# A minibinder at the surface of the helicase PriA

PriA is a bacterial DNA helicase that helps restart stalled replication forks. The target here was a sequence from Flavobacterium PriA, possibly a single domain. Its binding site combined loops, strands and helices, and offered nonpolar side chains, exposed backbone and several charged groups.

Target sequence: MERFEDKNIRLGKFNDFIDVVCPNCNQKAAVKIKNELESCPNCGKHNCESKRVFECKHCYYSFSKKKTIFEPYAKVYCSNCSEKYEVKGVQTTKQVSEIKVKCPHCNHSETVKAKLKEVEFEFKFDIEGVRDPFYNCSLWYQQEFKQNVFWALNNDHINYLERYIEADLRERNSKYNGGQTLVARLPKFVKEAKNRDKLLKIIEKWKQK

Starting minibinder, 69 residues: MSLEELASSLRPEQILILYPFFSKEEAVERMTRQISERYGLSEEEREVLKEIVREAYERISRELDRENQ

Predicted starting complex, target first:
Amino acid sequence: MERFEDKNIRLGKFNDFIDVVCPNCNQKAAVKIKNELESCPNCGKHNCESKRVFECKHCYYSFSKKKTIFEPYAKVYCSNCSEKYEVKGVQTTKQVSEIKVKCPHCNHSETVKAKLKEVEFEFKFDIEGVRDPFYNCSLWYQQEFKQNVFWALNNDHINYLERYIEADLRERNSKYNGGQTLVARLPKFVKEAKNRDKLLKIIEKWKQK
Amino acid sequence: MSLEELASSLRPEQILILYPFFSKEEAVERMTRQISERYGLSEEEREVLKEIVREAYERISRELDRENQ
């Protein structure tokens, strides 16, 4: 009988390296920490706590510079009721100079001059599946499981999950849990003994990828 | 798509992936921004979405805390 101990391993234990699907060649790629960079390639800030890069060693795909798009906006007084309001137009790659607005106070519609704000736009955004939070690439290790998604960041995370799921006796350490340990953040379906065999089969498949 | 429909499409796994990387407020802000840009939300809609995302994040966190008691 194997017993799993929660050694207060924090969620961030495995977050230095994320195995992802390369959006160009569909092979295994990585999103990984590169703290020596002067500025974060994802957010542009010099003081980003974790600067991360995308790397595909199969095709050497790199994300292009974020496309500049424009957000038109206006702060106007309604020509009908004189109430002041602010409105945003639809984001566009075109430098539009006017937008159609509808006064929220009197429903008067008019075309007003707009100012443009430059907005950085991610090259690709998709909310389907589980995706890395930096480049929005699909996770390499993920699979639908009933009405949930079973996923892992990398091999070390897979090994941790395997040990947890295999254990016949699983310790809960709620007394030392500030809500940030890996066990504290596992979804219910991963903790349920009835799912053990199926989840371990998925893990075995992942280890062969 | 309405904000309610968008909020109901958020799956727990899409929030759970944020936990290893961000504090609560960082995660809420990042998710709100990405969804707002995806669907072209107004500033008013973005503020409403931010509260919806925060509430979802807090609800999932409480459920996890309760399960670990």

All structures and outcomes here were computed predictions, not experimental measurements.

At the start, the binder's second helix lay against target V130, P133, F134 and W151. Its third helix reached target F125, and its fourth met the basic target residues R185, K188 and K191. Each trial made one or more replacements in the baseline, meaning the best binder design up to that point, and was judged against it.

## The second helix and its surroundings

Trial 1 made the replacement I17L in the second helix, where isoleucine rested against target V130 and W151. The variant was predicted to bind worse and was set aside. Leucine kept target W151 but traded V130 for P133, L139 and L153, while binder F21 lost its own contact with target L153. Isoleucine branches nearer the backbone than leucine does, and that shape probably fitted this hollow with less disturbance to its neighbours.

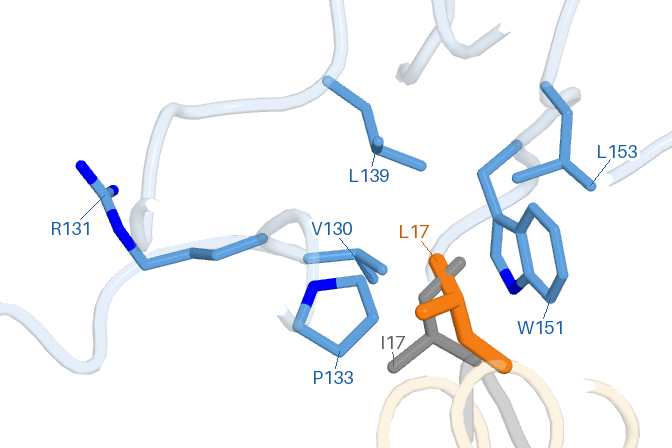
I17L is shown with target V130, P133, L139, W151 and L153, the old side chain in gray, the new one in orange and target residues in blue. Here and below, any dashes link polar atoms that lie close in one sampled model; the description keeps to bonds found in a majority of the models.

Trial 2 tested Q14Y in the same helix, at a glutamine that hydrogen-bonded to the backbone of target I127 and G129. Predicted binding was essentially unchanged, and the baseline stood. Tyrosine kept the bond to target I127 and lay against G129, suggesting that another long hydrogen-bond donor could serve here.

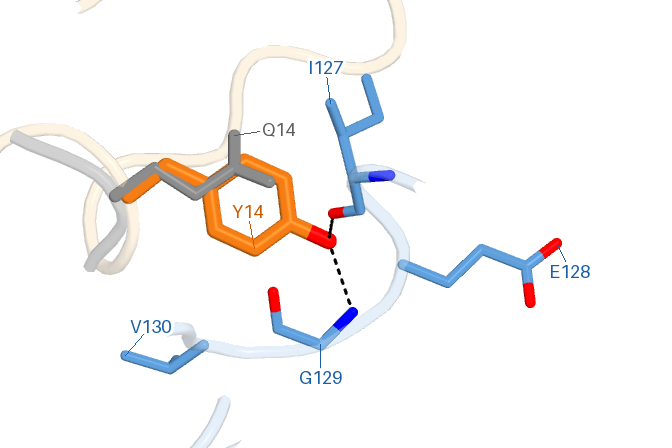
Q14Y is shown beside target I127, E128, G129 and V130.

Trial 3 combined P20E, F21Y, R38S and E67R. In the second helix, binder P20 touched target L11 and bonded through its backbone to target N15, while binder F21 sat among target N15, I18, R52, P133, F134 and L153. Binder R38 leaned on target F125, and binder E67 touched target K188 and formed a salt bridge with K191. The result was a far poorer predicted binder and was dropped. It could not be placed reliably on the target. Adding polar groups around a largely nonpolar pocket may have been costly, but no single replacement could be blamed.

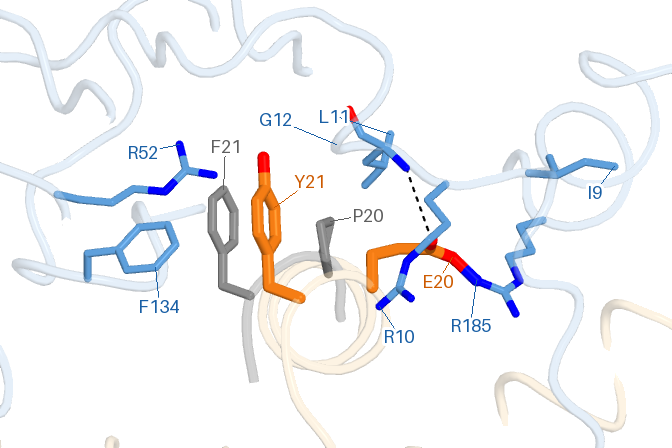
F21Y and P20E are shown with target L11, R52, F134 and R185.

Trial 4 introduced L18Y, at a second-helix leucine that only grazed target P133. This was predicted to improve binding, and Y18 entered the baseline. Tyrosine settled against target P133, as did binder I17, and binder Y39 reached target I127. Aromatic faces pair well with proline rings, which plausibly explained the gain.

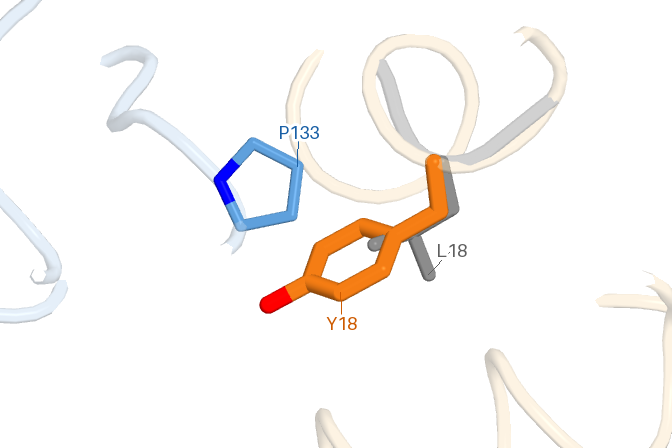
L18Y is shown next to target P133.

In trial 5, Y18N exchanged that ring on target P133 for a small amide. The design was predicted to bind worse, so tyrosine stayed. Asparagine scarcely reached the proline, and binder E13 and L16 lost contact with target W151 and P187, respectively. Like leucine, it apparently lacked the broad face needed to cover the proline.

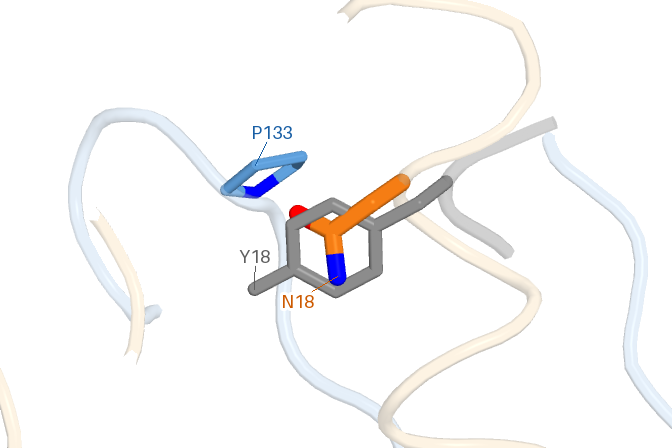
Y18N is shown next to target P133.

Trial 6 made I17L on the baseline carrying Y18, where isoleucine touched target V130, P133 and W151. It was predicted to impair binding severely and was rejected. Leucine kept those partners and added target L139 and L153. However, binder R11 lost its salt bridge to target E144, and binder Q14 exchanged its bonds to the backbone of target I127 and G129 for one to R131. The extra local contact seemed to come at the expense of the surrounding fit.

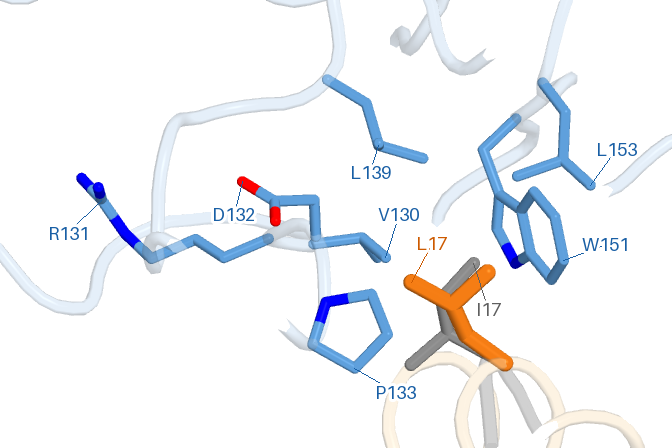
I17L is shown among target V130, P133, L139, W151 and L153.

Trial 7 made Q14L, at the glutamine that bonded to the backbone of target I127 and G129. The variant was a poorer predicted binder and was not kept. Leucine rested on target V130, and binder R30 and R38 lost their own bonds to the target backbone. A side chain unable to donate a hydrogen bond probably suited this exposed loop less well.

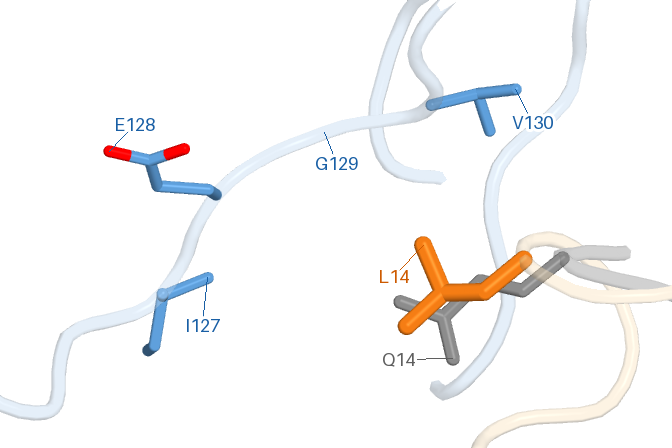
Q14L is shown beside target I127, E128, G129 and V130.

## The target's W151 strand and the flanking lysines

Trial 8 combined S9N, E13A, L16E and P20L. Binder S9, in the first helix, had no lasting partner. Binder E13 lay along target N148, V149 and W151 and bonded to the V149 backbone. Binder L16 touched target P187, and binder P20 met target L11 and N15. The combination was predicted to bind better, and all four replacements were carried forward.

The binder shifted on the site. Its N9 remained free, A13 touched target V149, E16 hydrogen-bonded to target W151 while keeping P187, and binder L20 lay against that same tryptophan. Binder Q14 moved its backbone bonding from target I127 and G129 to R131, and binder Y19 gained a bond to target R185. The bond to tryptophan may have helped, though this trial alone could not apportion credit.

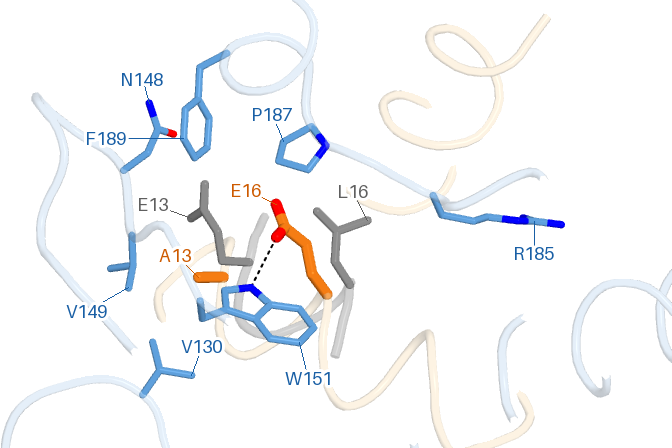
E13A and L16E are shown with target N148, V149, W151 and P187.

Trial 9 placed R38W in the third helix, where arginine now lay against the like-charged target K124. Predicted binding stayed about level, and arginine was retained. Tryptophan touched the same lysine. Since removing the charge brought no clear gain, any repulsion there was probably minor.

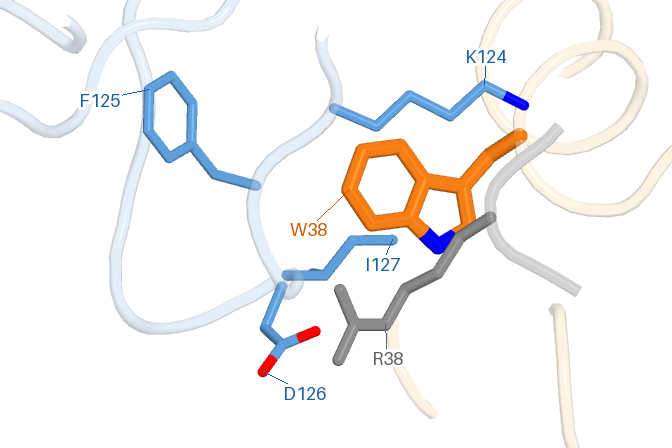
R38W is shown with target K124, F125, D126 and I127.

Trial 10 made the reversion E16L, at the glutamate that bonded to target W151 and touched P187. It was predicted to impair binding, and glutamate stayed. Leucine contacted both target residues but could not accept a hydrogen bond from the indole NH. With position 16 changed alone, the result suggested that this polar pairing was worth more than nonpolar contact.

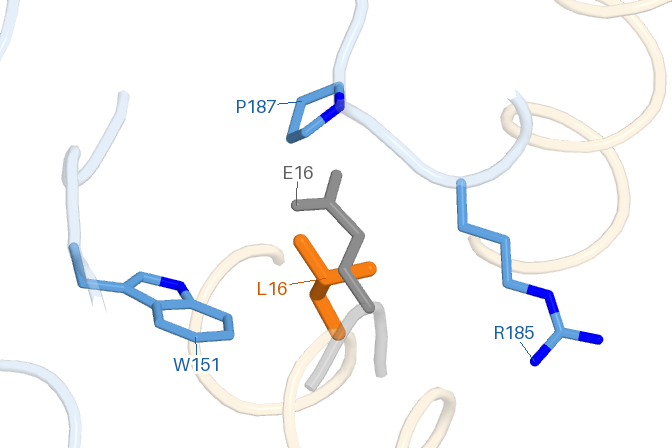
E16L is shown with target W151, R185 and P187.

Trial 11 tested E67Y in the fourth helix, where glutamate lay against target K188 and bonded through its backbone to target K191. The variant was a comparable predicted binder and was not adopted. Tyrosine lay along both lysines, so contact with their hydrocarbon stems may have offset the lost charge and bond.

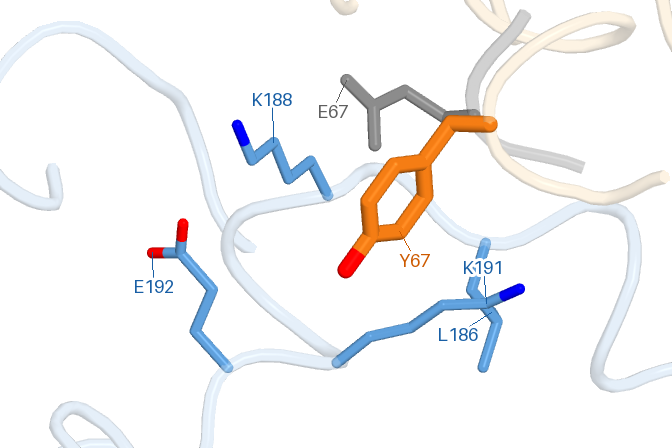
E67Y is shown with target L186, K188, K191 and E192.

## The target's R131 loop and the pocket beside it

Trial 12 made Q14N, shortening by one methylene the side chain that touched target R131 and bonded to its backbone. The design was predicted to bind far worse and was discarded. Asparagine bonded to the backbone of target G129 instead, the binder moved, and binder D65 lost its salt bridge to target R185. The amide was preserved, so reach appeared to matter as well as chemistry.

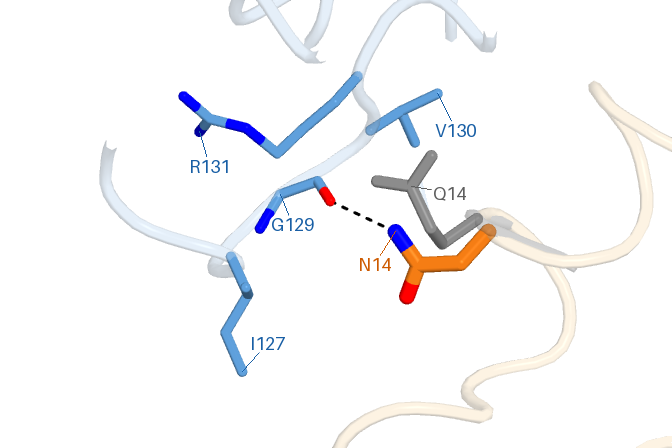
Q14N is shown beside target I127, G129, V130 and R131.

Trial 13 made the reversion L20P, at the leucine resting on target W151. Predicted binding hardly changed, and leucine remained. Proline recovered its contacts with target L11 and N15, and as the binder shifted, its Q14 returned from target R131 to I127 and G129. Position 20 thus seemed to select between two similarly favorable arrangements.

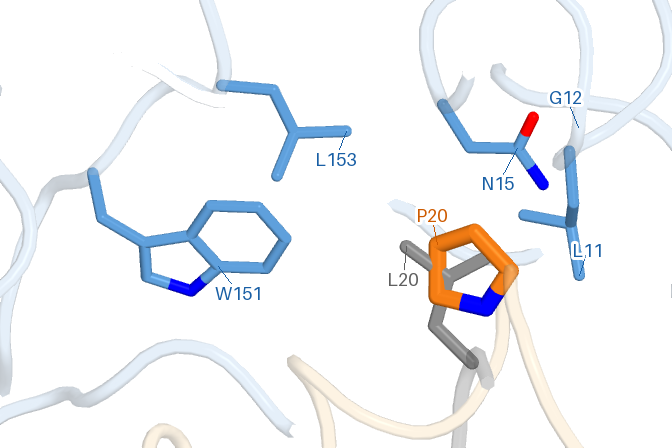
L20P is shown with target L11, N15, W151 and L153.

Trial 14 introduced F21I, where the phenyl ring was surrounded by target N15, I18, P133, F134 and L153. This gave a poorer predicted binder, and phenylalanine was kept. Isoleucine touched target L11, N15 and P133 but no longer I18, F134 or L153. The binder moved, and its D65 lost the salt bridge to target R185. The smaller side chain probably left the pocket partly empty.

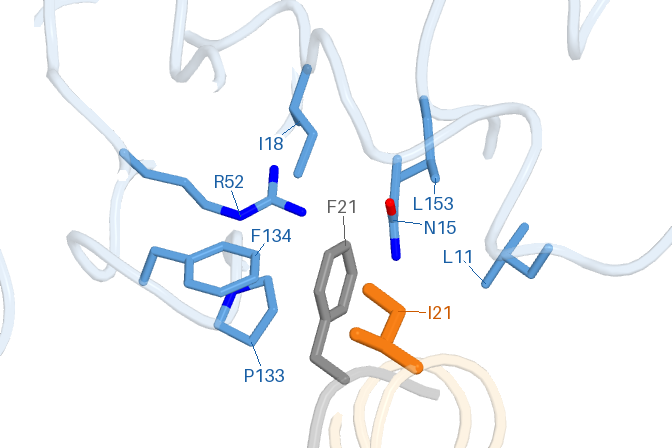
F21I is shown among target L11, N15, I18, P133, F134 and L153.

Trial 15 combined R11N, I17V, F21T and R30I. Binder R11, in a loop, paired with target E144, and binder I17 touched target V130, P133, L139 and W151. Binder F21 filled its pocket, while binder R30 brushed target N42, P133 and F134. The set was predicted to impair binding greatly and was dropped. No dependable bound arrangement emerged. Removing a salt bridge while shrinking two central side chains was a plausible cause, but the four effects could not be separated.

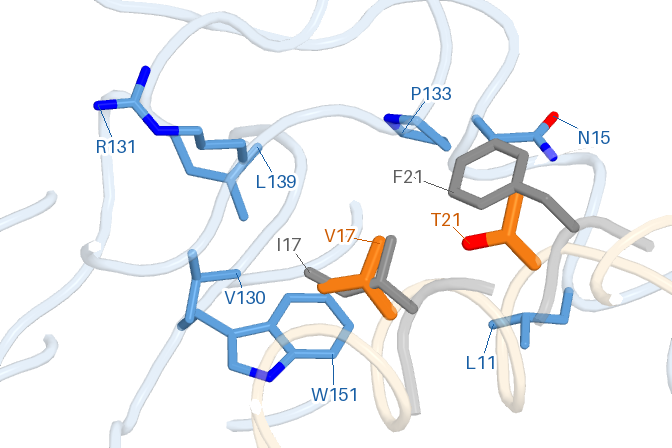
F21T and I17V are shown with target N15, V130, P133, L139 and W151.

Trial 16 made R30V alone, at the third-helix arginine that lightly met target N42, P133 and F134. The variant was a far poorer predicted binder, so arginine stayed. Valine just skimmed target P133, the binder shifted, and its Q14 left target R131 for G129. The arginine's sparse contacts did not explain so large a loss. Valine's low helix propensity may have contributed.

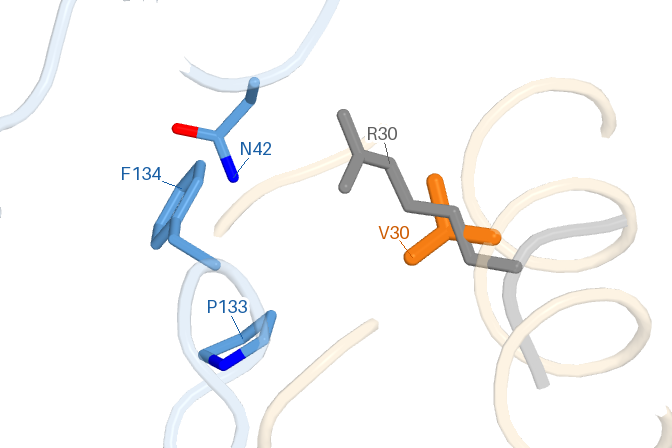
R30V is shown with target N42, P133 and F134.

Trial 17 tested Q14E, exchanging the amide bonded to the backbone of target R131 for a carboxylate of similar size. It was predicted to bind worse, and the baseline held. Glutamate touched target G129 without bonding to the loop, and binder E37 came near the like-charged target E122. A carboxylate cannot donate a hydrogen bond to a backbone carbonyl, which fitted the apparent need for a long donor here.

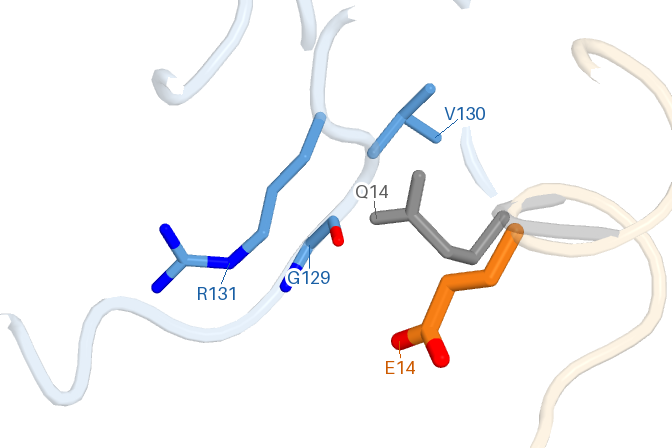
Q14E is shown beside target G129, V130 and R131.

## The edge at target R185

Trial 18 made Y19M in the second helix, where tyrosine lay against target R185 and hydrogen-bonded to it. The variant was a better predicted binder and became the baseline. Methionine made only glancing contact with the arginine. The backbone of binder L20 gained a bond to target N15, while that of binder E67 lost one to target K191. The helix may have seated more comfortably, but the contacts gave no clear explanation.

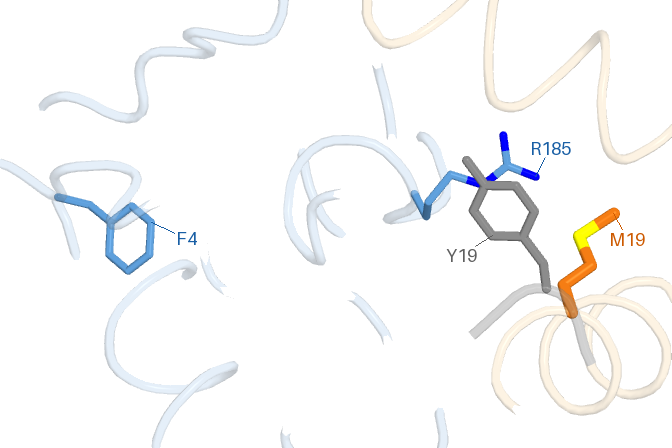
Y19M is shown with target F4 and R185.

## The interface as a whole

The best design came from trial 18 and carried S9N, E13A, L16E, L18Y, Y19M and P20L. It was predicted to bind far better than the starting minibinder, and its interface was modelled with confidence.

Final sequence: MSLEELASNLRPAQIEIYMLFFSKEEAVERMTRQISERYGLSEEEREVLKEIVREAYERISRELDRENQ

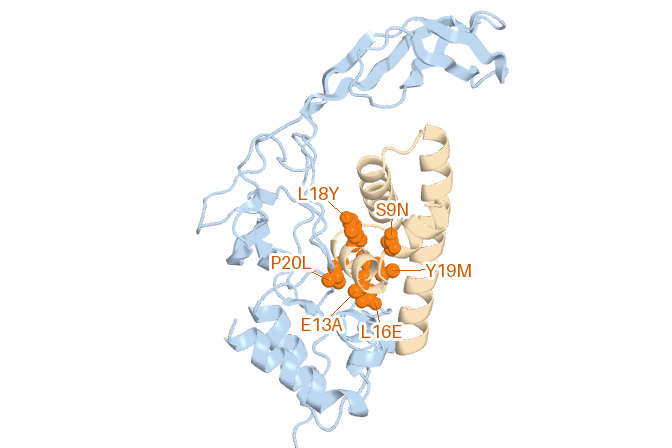
The final complex is shown with the target in pale blue, the binder in pale orange and the side chains that differ from the start as orange spheres.

The predictions favored a binder whose second helix carried the interface with closely fitted side chains. These were isoleucine at 17 against target V130 and W151, tyrosine at 18 over target P133, and phenylalanine at 21 in the pocket lined by target I18, F134 and L153. Binder position 14 did best with a donor long enough to reach the target's loop backbone, namely glutamine or, in the starting design, tyrosine. Glutamate was preferred to leucine at binder position 16, although its bond to target W151 was not among the final design's main contacts. Methionine was preferred to tyrosine at 19.

Around this core, the favored design kept salt bridges from binder R11 to target E144 and from binder D65 to target R185, neither tested alone. Binder positions 20, 38 and 67 each tolerated a quite different side chain. The predictions argued against leucine at 17, a small polar residue at 18, loss of the ring at 21, valine in place of arginine at 30, and a shorter, nonpolar or acidic side chain at 14.